Biochemist: Which surface does this antibody Fv cover on its target, a bacteriophage ArnR1-like winged helix-turn-helix domain-containing protein?

Target: MNTIDRKFQIKLLKEMLKVYPHEYVNYPTSSTPISRELLSNLEDLVSRGFIEIRTHEGDEGRIDAIMTNITEEGRKFLATLSD

Starting Fv: VH: QVQLVQSGAEVKKPGSSVKVSCKASGGSFTLGLYGWVRQAPGQGLEWVGSVFALLNHINYARKFQGRVTITADKSSNIAYMELTSLRFEDTAVYYCARFPVGEDDDDDDDDDDDEDVWGQGTTVTVSS VL: QSALTQPPSASGSPGQSVTISCTGTYNDIDDYNFVSWYQQHAGKVPKLMIFEDSKRPSGVPDRFSGSKSGNTASLTVSGLQAEDEADYYCSSLDGLRFPVVFGGGTKLTVL

Structural biologist: It covers the target helix running from Arg36 through Val46, the loop before it, and the strands and turn from Ile53 to Ile66. Every structure and binding outcome here is a computational prediction, with nothing measured. Numbering is sequential along each chain and follows no antibody scheme. I call binder residues heavy or light, and the best design so far the parent sequence.

Biochemist: Is the heavy D104S variant a better binder than the parent sequence?

Structural biologist: No, they are predicted to be on par, so the parent stays. Heavy Asp104, in CDR-H3, only grazes target Met1, Asn2 and Arg36, so there seems little to lose. Serine still brushes Arg36, and heavy Asp113 gains a hydrogen bond to target Asn2.

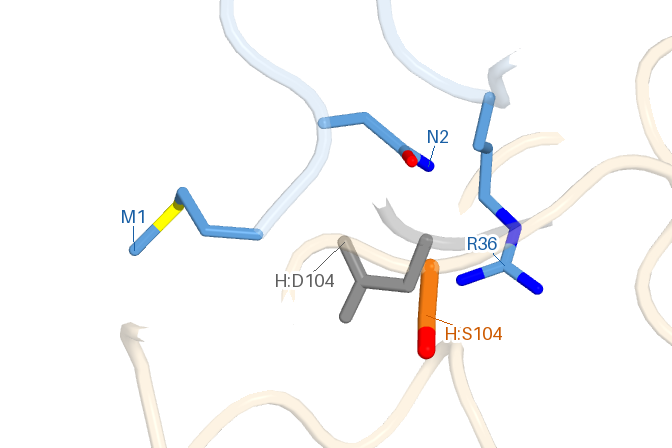
Heavy D104S, with the old side chain gray, the new one orange, and target Met1, Asn2 and Arg36 blue. In every panel, a dashed line is a polar contact in that particular model; the description keeps to bonds found in a majority of the models.

Biochemist: Up, down or flat: binding after heavy D114F with light R97T?

Structural biologist: Far down, in the prediction. In the parent, heavy Asp114 forms a salt bridge with target Arg36, while light Arg97 skims target Arg62 and Ile63. The variant cannot be placed reliably, and neither mutation can be blamed alone.

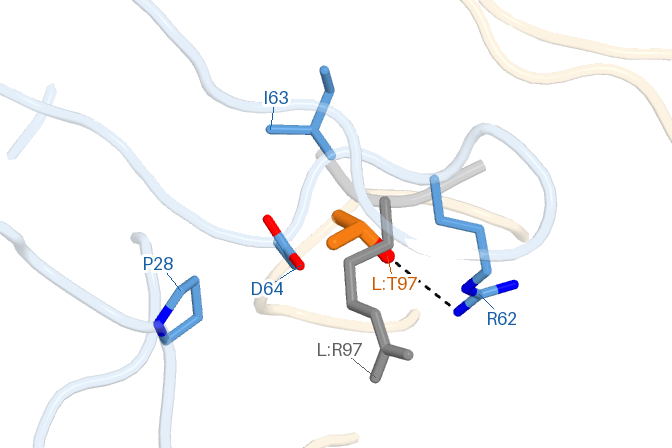
Light R97T beside target Pro28, Arg62, Ile63 and Asp64.

Biochemist: How does light F98H alter recognition of the target?

Structural biologist: Predicted recognition worsens sharply. Light Phe98, in CDR-L3, has only marginal contact with target Arg62, and the variant has no dependable pose. A smaller, more polar ring might unsettle the loop, but the contacts don't explain the loss.

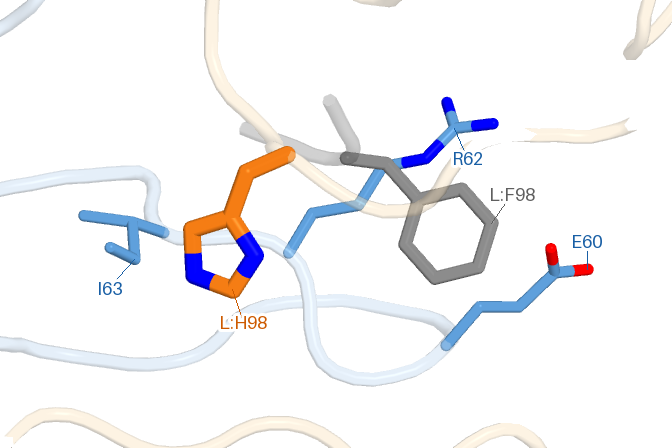
Light F98H laid onto the earlier design's pose, near target Glu60, Arg62 and Ile63.

Biochemist: What should heavy V101L with light Y32N do to complex formation?

Structural biologist: It is predicted to be disfavoured. Heavy Val101 rests against target Leu39 and hydrogen-bonds through its backbone to target Arg36; light Tyr32 lies against target Ser30. The new arrangement is uncertain, so either the longer leucine or the missing ring could be responsible.

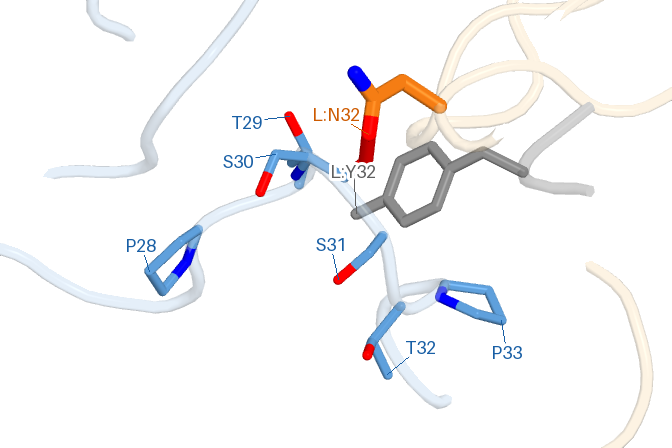
Light Y32N beside the target loop from Pro28 to Pro33.

Biochemist: Does heavy D114F with light F98L make a better binder?

Structural biologist: No, a much poorer one is predicted, with no trustworthy pose. The pair removes the heavy Asp114 salt bridge to target Arg36 and the light Phe98 ring near target Arg62. Both replacements of that ring fare badly, hinting that it matters, though this variant doesn't isolate it.

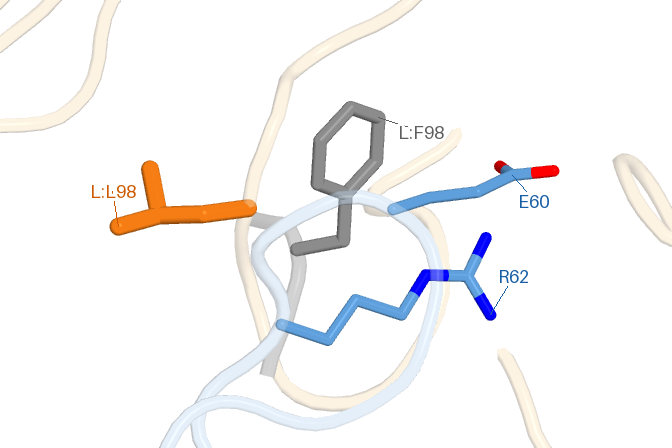
Light F98L laid onto the earlier design's pose, near target Glu60 and Arg62.

Biochemist: Is binding up, down or flat after heavy L54I?

Structural biologist: Computed binding is steeply down, so the starting design remains the parent. Heavy Leu54, in CDR-H2, leans on target Glu43. Isoleucine is equally hydrophobic but branches closer to the backbone, which may fit poorly against the helix. Without a reliable pose, that is only an inference.

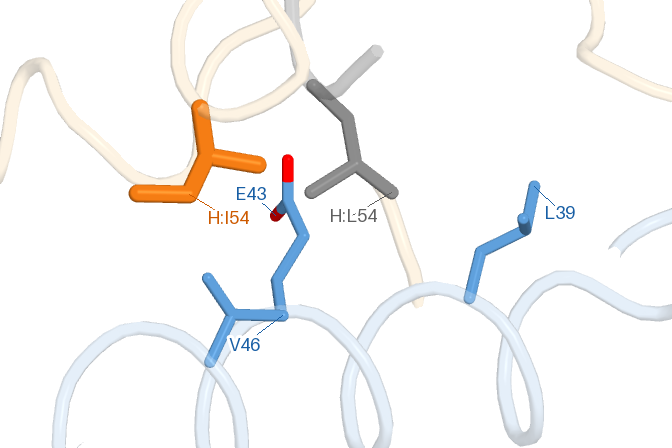
Heavy L54I near target Leu39, Glu43 and Val46.

Biochemist: How does recognition change with heavy E103Y and light P99S?

Structural biologist: It improves greatly in the prediction, and both mutations enter the parent sequence. Like the glutamate, heavy Tyr103 sits against target Pro33 and makes backbone hydrogen bonds with target Ile34 and Arg36. An aromatic ring may suit proline better, but light position 99, which has no stable target contact either way, could contribute through loop shape.

Elsewhere, heavy Phe52, His57 and Asp104 gain packing against target Leu39, Gly61 and Arg36, respectively. Heavy Thr30 loses its hydrogen bond to target Glu43, and light Leu96 its packing against target Ile63.

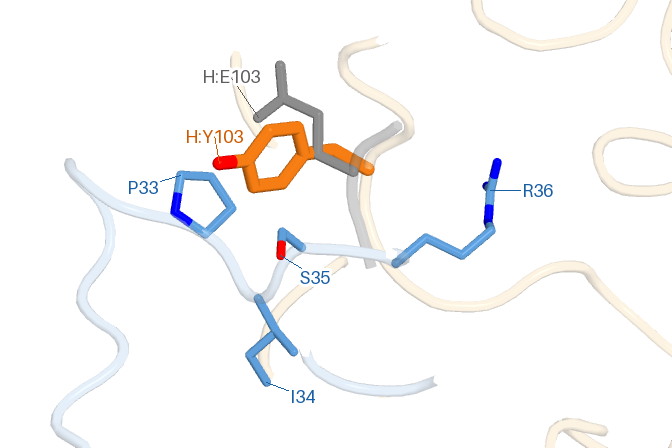
Heavy E103Y beside target Pro33, Ile34, Ser35 and Arg36.

Biochemist: What is expected for complex formation with heavy L54Y and D113Q?

Structural biologist: It is predicted to be strongly disfavoured. Heavy Leu54 now nestles against target Glu43 and Val46, while heavy Asp113 hardly reaches target Met1 and Asn2. No convincing pose emerges. Together with the isoleucine result, this suggests that leucine's shape matters, although the glutamine may share the blame.

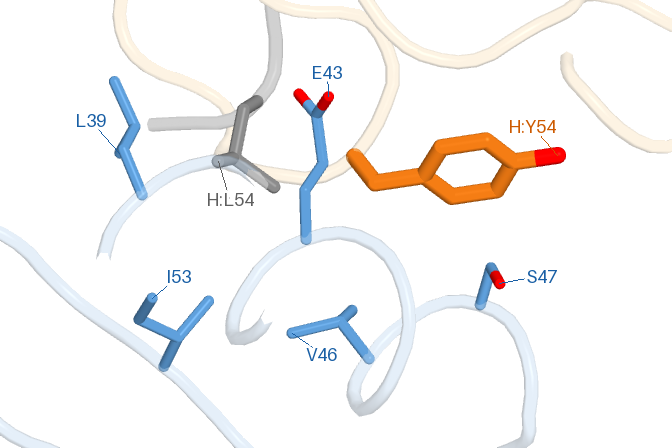
Heavy L54Y near target Leu39, Glu43, Val46 and Ile53.

Biochemist: Is the variant with heavy H57N and Y103T a better binder?

Structural biologist: No, it is modelled as poorer. Heavy His57 hydrogen-bonds to target Glu57 and the Gly61 backbone, and packs against both and target Ile63. Asparagine holds none of these contacts. Heavy Thr103 keeps the backbone bonds and the contact with target Pro33, so suspicion falls on losing histidine. New hydrogen bonds from light Asn27 to target Glu60 and Arg62 apparently don't compensate.

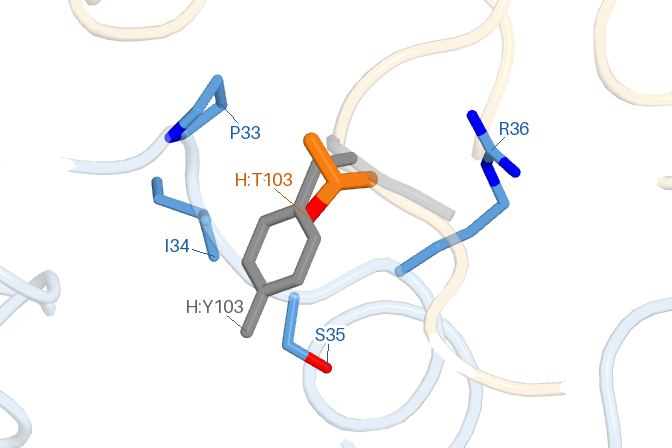
Heavy Y103T beside target Pro33, Ile34, Ser35 and Arg36.

Biochemist: Heavy L55I with light G95S: up, down or flat?

Structural biologist: Predicted binding is far down. Heavy Leu55 touches target Ile53, Thr55 and Ile66, whereas isoleucine misses Ile66. Light position 95 trades a faint contact with target Ile34 for one with Pro33. Heavy His57 and light Arg97 also stop packing against target Gly61. Poorer coverage of the strands is a plausible cause, but the mutations aren't separated.

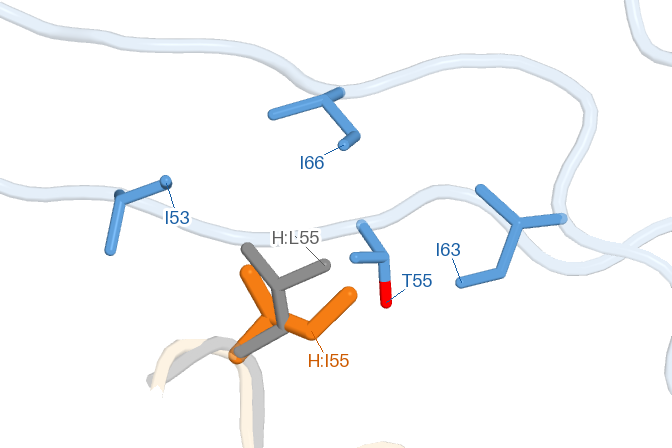
Heavy L55I near target Ile53, Thr55, Ile63 and Ile66.

Biochemist: How does heavy D114F alone alter recognition?

Structural biologist: Modelled recognition improves, and the mutation is kept. The salt bridge to target Arg36 disappears, phenylalanine finds no steady contact, and light Lys55 comes near that like-charged arginine, so the contacts don't explain the gain. The earlier losses with this mutation may reflect its light-chain partners, though the parent also differed.

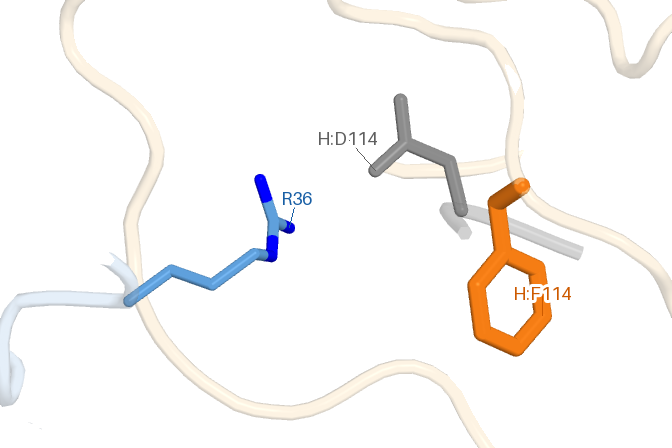
Heavy D114F with target Arg36.

Biochemist: What is the forecast for complex formation with heavy H57N alone?

Structural biologist: It is predicted to be heavily disfavoured. Asparagine hydrogen-bonds to target Glu57 this time, but loses histidine's packing and its bond to the target Gly61 backbone. Heavy Asn59 and heavy Arg62 also release target Glu60, although light Asp94 gains a salt bridge to target Arg62. The ring seems to supply a fit that a small amide cannot.

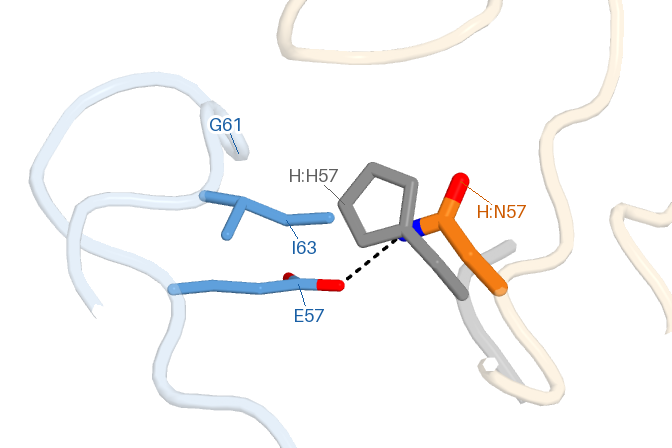
Heavy H57N near target Glu57, Gly61 and Ile63.

Biochemist: Do heavy Y103E and D104N give a better binder than the parent sequence?

Structural biologist: No, the prediction is a poorer one. Heavy Glu103 keeps the backbone bond to target Ile34 but loses that to Arg36. Heavy Asp104 packs and forms a salt bridge with target Arg36 in this parent, and neutral asparagine does neither. Either mutation could loosen the hold on that arginine.

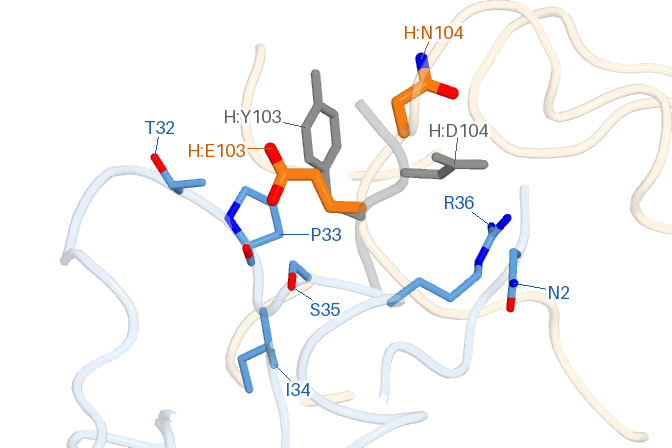
Heavy Y103E and D104N near target Asn2, Pro33, Ile34 and Arg36.

Biochemist: Does binding go up, go down or stay flat with heavy I58R and light E52D?

Structural biologist: Up, by prediction, and both are carried forward. Heavy Ile58 has no consistent contact, while arginine just reaches target Glu57, perhaps adding charge attraction. The shorter light Asp52 preserves glutamate's salt bridge to target Arg36. Light Leu96 gains packing against target Pro28 and Thr29, while heavy Leu55 slips off target Ile66. Neither mutation can take sole credit.

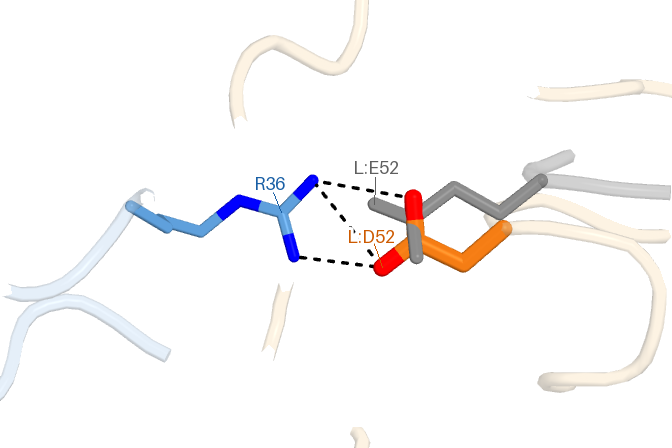
Light E52D with target Arg36.

Biochemist: How do heavy L55F and D112G affect recognition?

Structural biologist: It is predicted to improve, making this the parent sequence. Heavy Phe55 keeps leucine's contacts with target Ile53 and Thr55 and adds Leu39, Ile63 and Ile66, though heavy Leu54 leaves target Val46. The larger ring plausibly fills this hydrophobic patch better. Heavy position 112 has no lasting contact before or after, but glycine could help through flexibility or reduced charge.

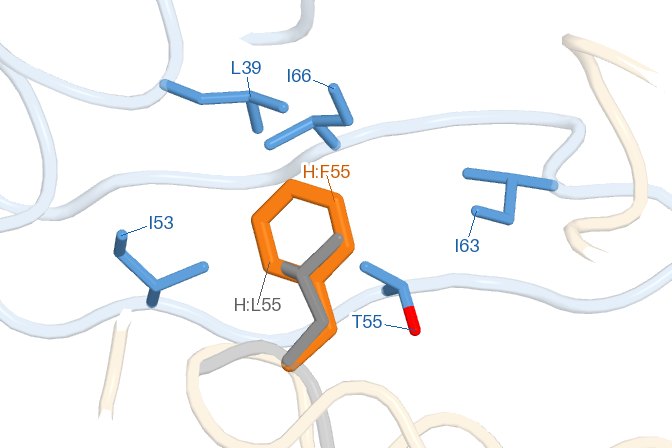
Heavy L55F among target Leu39, Ile53, Thr55, Ile63 and Ile66.

Biochemist: Which design is best overall?

Structural biologist: That one, carrying heavy L55F, I58R, E103Y, D112G and D114F with light E52D and P99S. It is predicted to bind far better than the start, with a confidently modelled interface, where heavy Phe114 now rests against target Arg36.

Final Fv: VH: QVQLVQSGAEVKKPGSSVKVSCKASGGSFTLGLYGWVRQAPGQGLEWVGSVFALFNHRNYARKFQGRVTITADKSSNIAYMELTSLRFEDTAVYYCARFPVGYDDDDDDDDGDFEDVWGQGTTVTVSS VL: QSALTQPPSASGSPGQSVTISCTGTYNDIDDYNFVSWYQQHAGKVPKLMIFDDSKRPSGVPDRFSGSKSGNTASLTVSGLQAEDEADYYCSSLDGLRFSVVFGGGTKLTVL

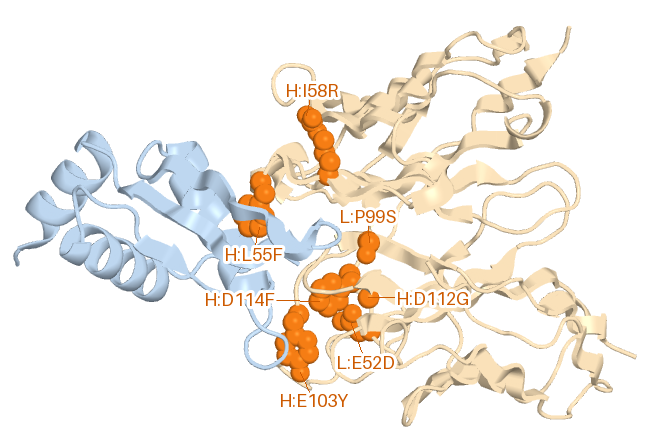
The whole final complex, with the target pale blue, the binder pale orange and side chains that differ from the start as orange spheres.

Biochemist: So what does this target want from a binder?

Structural biologist: The predictions favour a closely fitted CDR-H2: leucine at heavy 54 against the helix, phenylalanine at heavy 55 on the hydrophobic patch, and histidine at heavy 57 for both packing and hydrogen bonds. Target Arg36 is held by the backbone of heavy 101 to 103 and an acid at light 52, with phenylalanine preferred over aspartate at heavy 114. The best designs also have aromatic rings at heavy 103 and light 98, by target Pro33 and Ile34.

They argue against asparagine at heavy 57, isoleucine at heavy 54 and histidine at light 98. Tyrosine at heavy 54 and isoleucine at heavy 55 also look unpromising, but those warnings, like the preferences at heavy 55 and 103, rest on paired mutations.